User: The target is an HMA domain-containing protein from Marinomonas. Where does this nanobody sit on it?

Target: MNLAFCHTVRLKFKQISSVDESLVMACLGQLEYVDRIHFESKKSIISFRYDASQLELDIVIDVLDALGIRLYRDSYWWRCKLAFVYYLERNIRSNARHVPHCCGKPPNGLRR

Starting nanobody: QVQLVESGGGLVQAGGSLRLSCAASGLTLRDANTGWFRQAPGKEREFVAAIYGRSTIIYADSVKGRFTISRDNSKNTQYLQMNSLKPEDTAVYYCAAKERSYGGYPYGYFYWGQGTQVTVSS

Predicted complex (target, then binder):
């Protein structure tokens, strides 16, 4: 997990109070590039950090959807926040692809 | 039309192994989230295992270490290798698939196969 490409998110979901939190933690804990998972059950918020260069947020959302936890999109504010999260993911992934080819070259090895 | 067709179920002794197959048509499994669910008599359908995206795999705690899910994208088929089977694994096993979300928007339906019976005798 490369911390340079990690992205911390705090997302609102529907119907989180009807779902076994320990089951959700067991499923999300299997995700290799996700850590720092926290529930704010009263607010229906799940927070976590993920490596955006290795894992797409949509994977996490799909895992939660399979458990009956659907992303909250009913308010303008949460839709704007969600759009910003995906914008940052896209930028992080683009930056990860631009790692210079010469990263392994010696600084003063060759002149020719 | 999307179809998911399971095969490989049957009767097996406890401690034995089975391999379930699910062939898909009308849906490319590489582009979907795919998995297995099971339903025992008198119980609700429960999650067994799934592959999300390219290579993200999730197992239910009850099958971890005994079952292995895999997908052959060239054959548009997914598999469930079930080892060290217990009588508690007796259920109808369903292949499932769903198109991936894009930007947090859930697209498409869950597609289900008709199911294949797995019976583990003690």
């Amino acid at each position: 997990m490369n911390l340079a490409f990690c992205h911390t998110v705090r997302l609102k979901f529907k119907q989180i109070s009807s779902v076994d939190e320990s089951l959700v933690m067991a499923c999300l804990g299997q995700l290799e590039y996700v850590d720092r998972i926290h529930f704010e059950s009263k607010k229906s918020i799940i927070s976590f950090r993920y490596d955006a260069s290795q894992l797409e947020l949509d994977i996490v959302i799909d895992v939660l959807d399979a458990l009956g936890i659907r992303l909250y999109r009913d308010s303008y504010w949460w839709r704007c926040k969600l759009a910003f999260v995906y914008y940052l993911e896209r930028n992080i992934r683009s930056n990860a692809r631009h790692v210079p080819h010469c990263c392994g070259k010696p600084p003063n090895g060759l002149r020719r | 039309q999307v179809q998911l067709v399971e095969s490989g179920g049957g009767l097996v002794q406890a401690g034995g192994s089975l391999r379930l197959s699910c062939a898909a048509s009308g849906l490319t499994l590489r582009d979907a989230n795919t998995g297995w669910f099971r339903q025992a008599p008198g119980k609700e359908r429960e999650f067994v295992a799934a592959i999300y995206g390219r290579s993200t795999i999730i197992y239910a705690d009850s099958v971890k270490g005994r079952f292995t899910i895999s997908r052959d994208n060239s054959k548009n088929t997914q598999y469930l290798q079930m080892n060290s089977l217990k009588p508690e694994d007796t259920a109808v096993y369903y292949c499932a698939a769903k198109e991936r979300s894009y930007g947090g928007y859930p697209y498409g339906y869950f597609y289900w196969g008709q199911g294949t019976q797995v019976t583990v005798s003690s």

Model: On a mostly helical surface, where the target's acidic D58, D62 and D65 adjoin its nonpolar C27, L31, I59 and V63. The binder's CDR2 covers the nonpolar patch, while CDR3 and N33 of CDR1 meet the acids. Numbering is sequential along each chain, with no antibody scheme. All structures and effects on binding here are computed rather than measured.

User: Is G53Y likely to harm binding?

Model: No, it is predicted to help, and becomes the baseline. Glycine at this CDR2 position only grazes target I59. Tyrosine packs against target D58 and I59 and hydrogen-bonds to E56 and the I59 backbone, while binder R54 gains a salt bridge to target E56. The ring probably fills unused space.

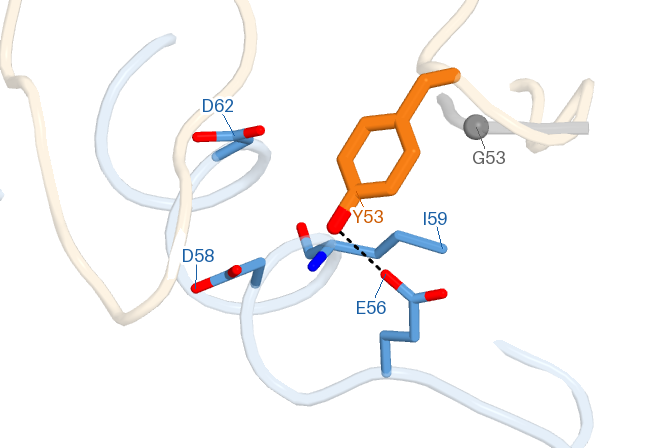
G53Y beside target E56, D58, I59 and D62, with the old side chain gray, the new one orange and target residues blue. Here and below, any dashes link polar atoms that lie close in one sampled model; only those that persist from model to model count as bonds in the text.

User: Tell me plainly whether G103Y/F110W helps or harms.

Model: It helps in the prediction, and both CDR3 changes carry forward. Y103 keeps the backbone hydrogen bond to target D58 and adds packing against target Y86. W110 rests on target A66, where phenylalanine met both D65 and A66. Added aromatic surface may explain the gain, though neither change is tested alone.

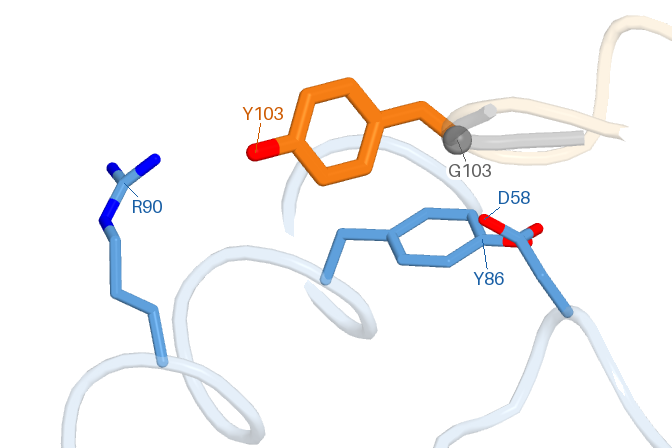
G103Y with target D58, Y86 and R90.

User: Does R54G/I58V make the binder stick better?

Model: No, predicted binding stays roughly level, so the baseline stands. In CDR2, G54 gives up the salt bridge to target E56 and contact with I59. V58 keeps target C27 and V63 but loses Q30 and L31. Those lost contacts appear dispensable here.

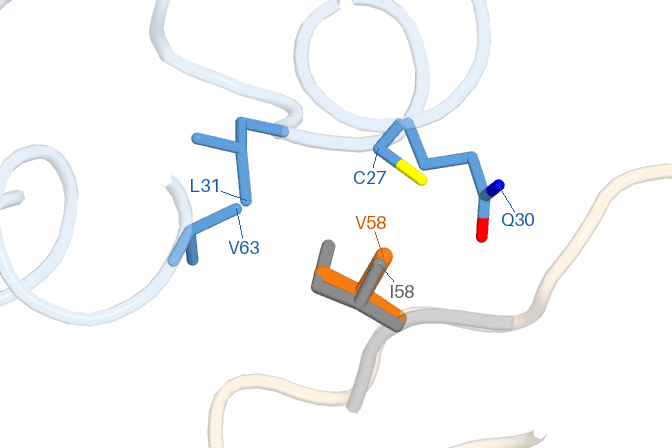
I58V with target C27, Q30, L31 and V63.

User: Label S101K/Y103F as gain, loss or neutral.

Model: A large predicted loss. Binder S101 hydrogen-bonds to target D62 through both backbone and side chain; lysine does neither. F103 loses hold of target D58 and Y86. Lysine may be too long for this part of CDR3, but the two effects are not separated.

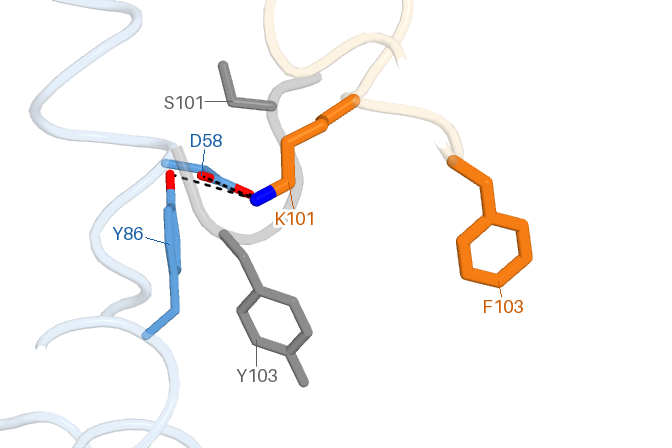
S101K/Y103F near target D58 and Y86, with the old binder laid onto the new pose.

User: Is Y52W/Y105F likely to be harmful?

Model: Yes, binding is predicted to weaken. W52 keeps target D62 and V63 and reaches A66, while F105 meets target R73 as tyrosine did. However, binder F47 loses target A66, and binder Y53 and T56 each lose a contact with target I59. The larger ring may displace its neighbours.

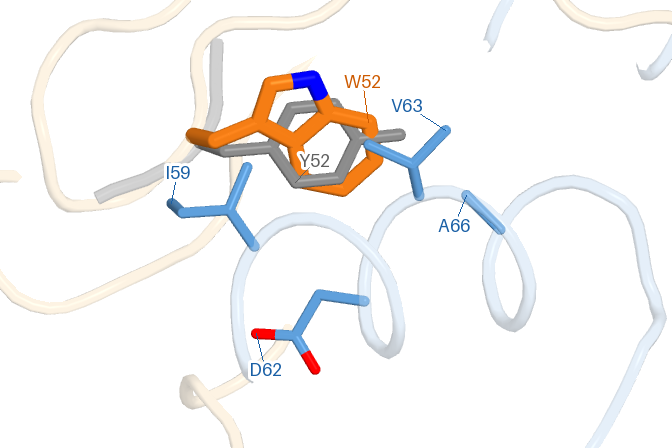
Y52W with target I59, D62, V63 and A66.

User: Does R54Y/Y59S/G104W/P106R help or harm?

Model: It harms predicted binding greatly, and the pose shifts. Y54 loses the salt bridge to target E56, and S59 the backbone bond to target Q30. W104 trades glycine's backbone bonds to target D58, R73 and Y86 for packing on A83 and Y86, plausibly a poor exchange. Binder position 106 stays peripheral.

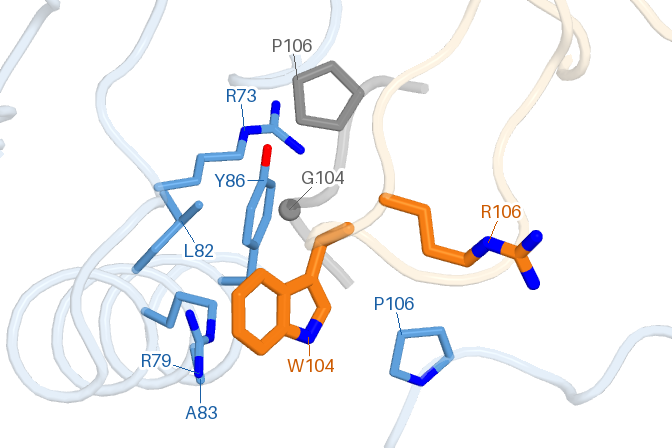
G104W/P106R near target R73, A83 and Y86, with the old binder laid onto the new pose.

User: Would Y53N/S101V/Y102K/W110R tighten binding?

Model: No, modelled binding worsens. N53 retains only target I59, V101 touches target D62 without hydrogen-bonding, and R110 leaves target A66. Binder position 102 still just brushes target D58. Losing aromatic packing and the serine's bonds could both contribute.

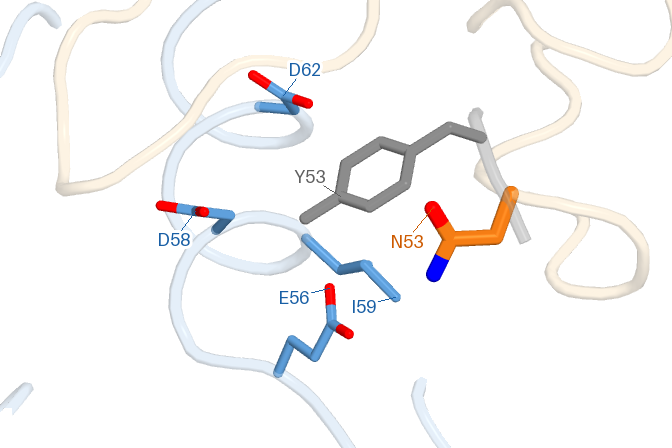
Y53N with target E56, D58, I59 and D62.

User: Is I57L/I58Y/Y102D/G104L a gain, a loss or neutral?

Model: A large computed loss, with a different pose. Binder Y58 leaves the patch around target C27 for L55 and I59, and L104 loses all of glycine's backbone bonds. Binder positions 57 and 102 make little contact before or after, so bulk at 58 or 104 seems the likelier cause.

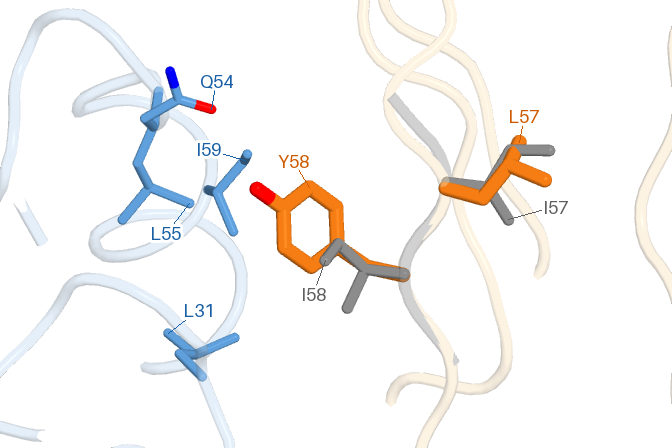
I57L/I58Y near target L31, Q54, L55 and I59, with the old binder laid onto the new pose.

User: Is Y59L/Y102Q likely to hurt?

Model: Yes, it is predicted to hurt. L59 keeps the backbone bond to target Q30, and Q102 skims target D58 as before, so their own contacts don't explain it. Elsewhere, binder K64 loses target Q30, and binder R100 its salt bridge to target D58.

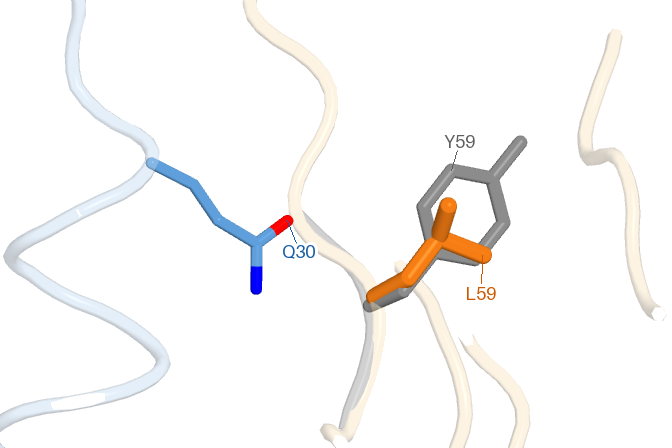
Y59L with target Q30.

User: Plainly, does D31T help or harm?

Model: Neither, by the prediction, and the baseline stays. This CDR1 position has no lasting target contact with either side chain, which probably explains why removing its charge matters little.

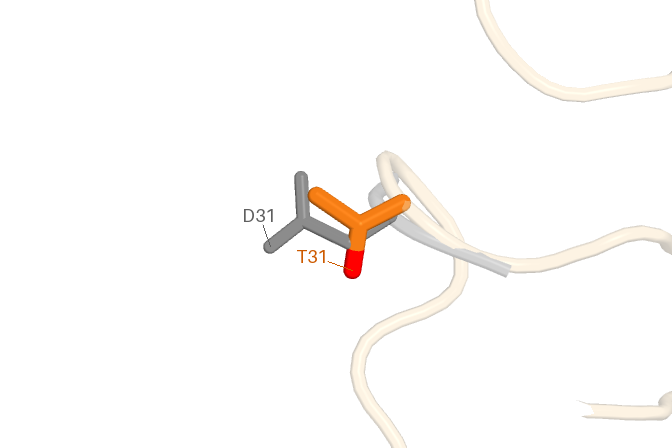
D31T, with no target residue near enough to draw.

User: Does L29F/Y53G/Y103F/W110Y improve binding?

Model: No, predicted binding is far worse. G53 surrenders tyrosine's hold on target E56, D58 and I59, and Y110 only grazes target D65 and A66. F103 preserves tyrosine's contacts, and binder position 29 remains off the interface. Undoing the helpful G53Y probably accounts for part of the drop.

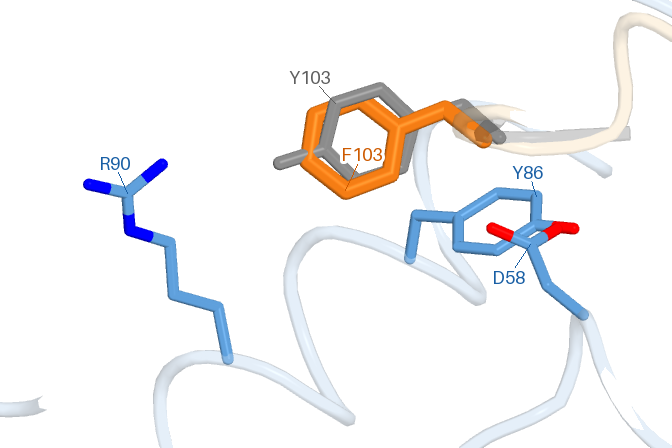
Y103F with target D58, Y86 and R90.

User: How would you label N33L/I57G/Y59N/K98E?

Model: A large predicted loss, with no reliable pose from which to read new contacts. In the baseline, binder N33 hydrogen-bonds to target D62, K98 pairs with target D65, and binder I57 and Y59 lie by target Q30. Leucine's side chain cannot hydrogen-bond, and glutamate would face another acid, so mismatched chemistry is a plausible cause.

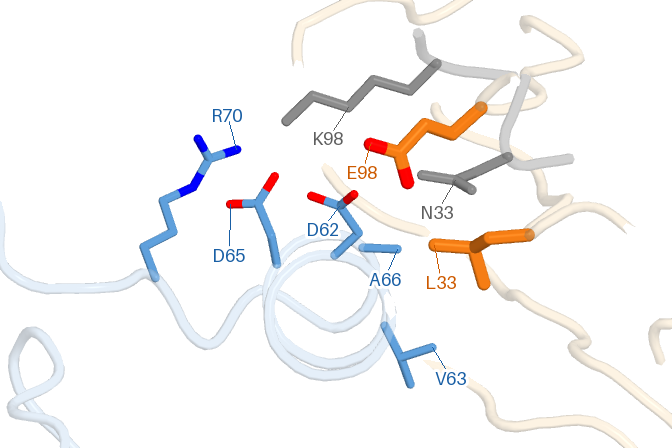
N33L/K98E with target D62, V63, D65, A66 and R70.

User: Is Y52F/Y53H/Y59N/S101G likely to be harmful?

Model: No, it is predicted to be neutral, leaving the baseline in place. F52 keeps target D62 and V63 and adds A66. H53 preserves tyrosine's packing and its bond to target E56, though not to the I59 backbone. N59 and G101 retain backbone bonds to target Q30 and D62 respectively, so the serine's hydroxyl seems expendable here.

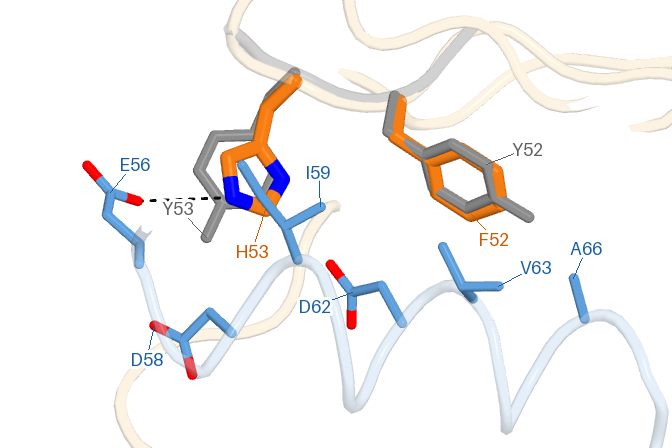
Y52F/Y53H with target E56, D58, I59, D62, V63 and A66.

User: Tell me whether Y52G/Y53L/T56A/I58V helps or harms.

Model: It harms modelled binding severely, and the pose moves. G52 loses target D62 and V63, L53 and A56 lose their packing on target I59, and V58 keeps only target L31. Shrinking these side chains together probably removes too much of CDR2's contact surface.

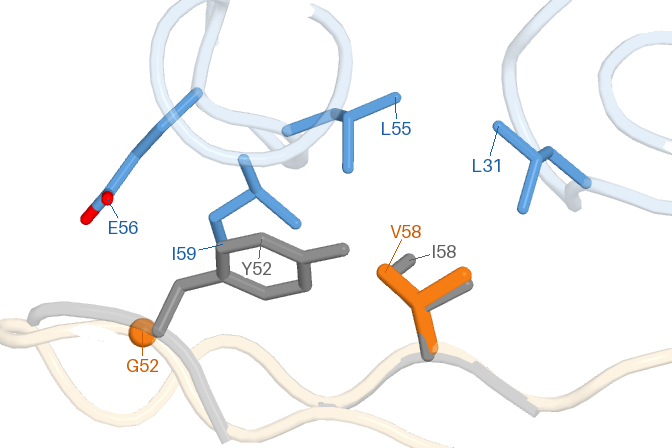
Y52G/I58V near target L31, L55, E56 and I59, with the old binder laid onto the new pose.

User: Does Y53Q/I58L/S101N/G104P make it stick better?

Model: No, expected binding falls sharply, with a shifted pose. Q53, N101 and P104 all lose their hold around target D58, while L58 slides from the target's C27 patch toward L55 and I59. Proline restricts the backbone and lacks an amide hydrogen, which may disrupt CDR3, although any of these changes could contribute.

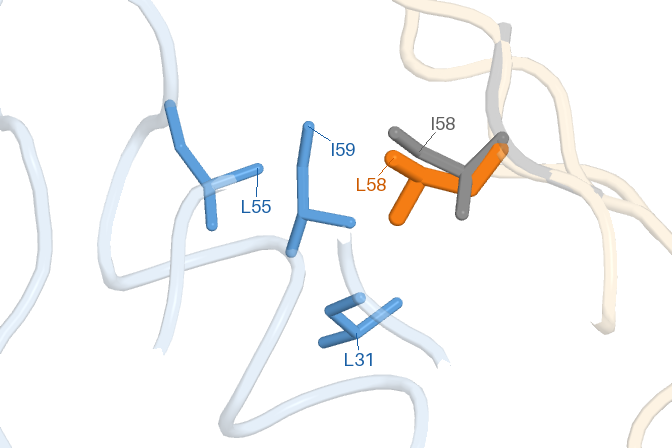
I58L near target L31, L55 and I59, with the old binder laid onto the new pose.

User: Gain, loss or neutral for R30S/Y52F/I58V/R100Y?

Model: A predicted gain, and this design becomes the baseline. F52 adds target A66 to D62 and V63, V58 keeps only target C27, and binder position 30 stays out of contact. Y100 gives up salt bridges to target E56 and D58, and binder Y53 loses its hydrogen bonds. The contacts don't readily explain the gain, and no single change can be credited.

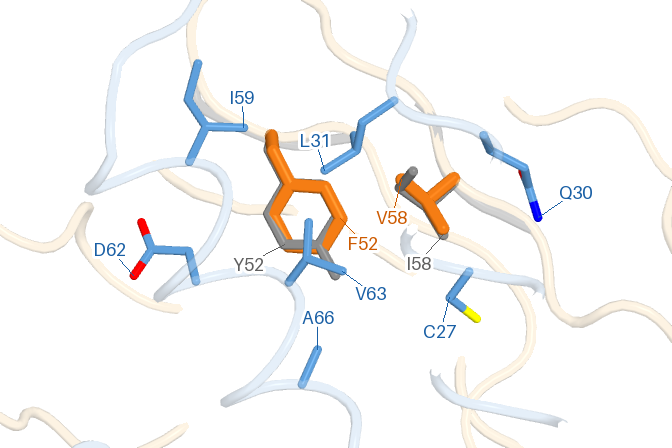
Y52F/I58V with target C27, Q30, L31, D62, V63 and A66.

User: Is V58N/G104I likely to harm binding?

Model: Yes, the predicted harm is large, and no dependable pose emerges. Asparagine puts a polar group where valine met target C27. Isoleucine adds branched bulk where glycine's backbone bonded to target D58 and Y86. Either could be responsible.

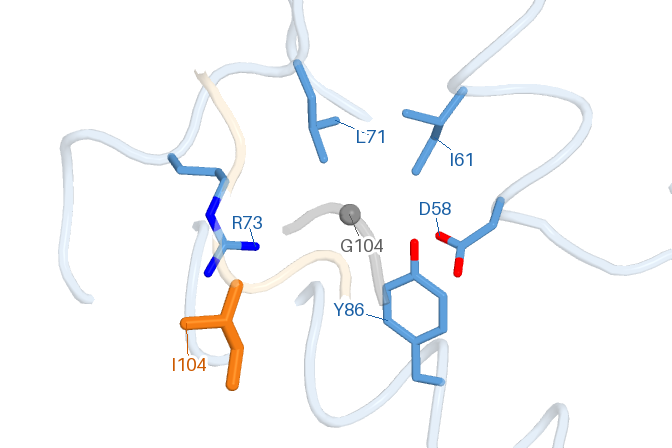
G104I near target D58, I61, L71, R73 and Y86, with the variant laid onto the earlier design's pose.

User: Which design is best overall?

Model: The one carrying R30S/Y52F/G53Y/I58V/R100Y/G103Y/F110W. It is predicted to bind far better than the start, with a confidently modelled interface.

Final nanobody: QVQLVESGGGLVQAGGSLRLSCAASGLTLSDANTGWFRQAPGKEREFVAAIFYRSTIVYADSVKGRFTISRDNSKNTQYLQMNSLKPEDTAVYYCAAKEYSYYGYPYGYWYWGQGTQVTVSS

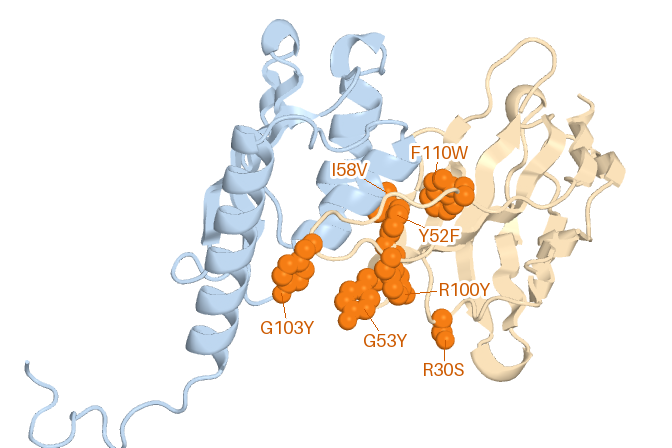
The final complex, with the target pale blue, the binder pale orange and side chains that differ from the start as orange spheres.

User: What does this target want from a binder?

Model: The predictions favor aromatic packing around a set of polar contacts. The clearest case is binder Y53 against target E56 and I59. With less direct support, they favor binder F52 on target V63 and A66, Y103 on target Y86, W110 on target A66, and valine or isoleucine at binder 58 against target C27.

For the acids, they favor keeping binder N33 and a small residue at 101 by target D62, and positive K98 opposite target D65. They also favor binder G104, whose backbone bonds to target D58 and Y86: every design replacing it fares far worse, though always alongside other changes.

Designs with combined changes also argue against tryptophan at binder 52, larger side chains at 101, an acid at 98, and shrinking several CDR2 side chains at once.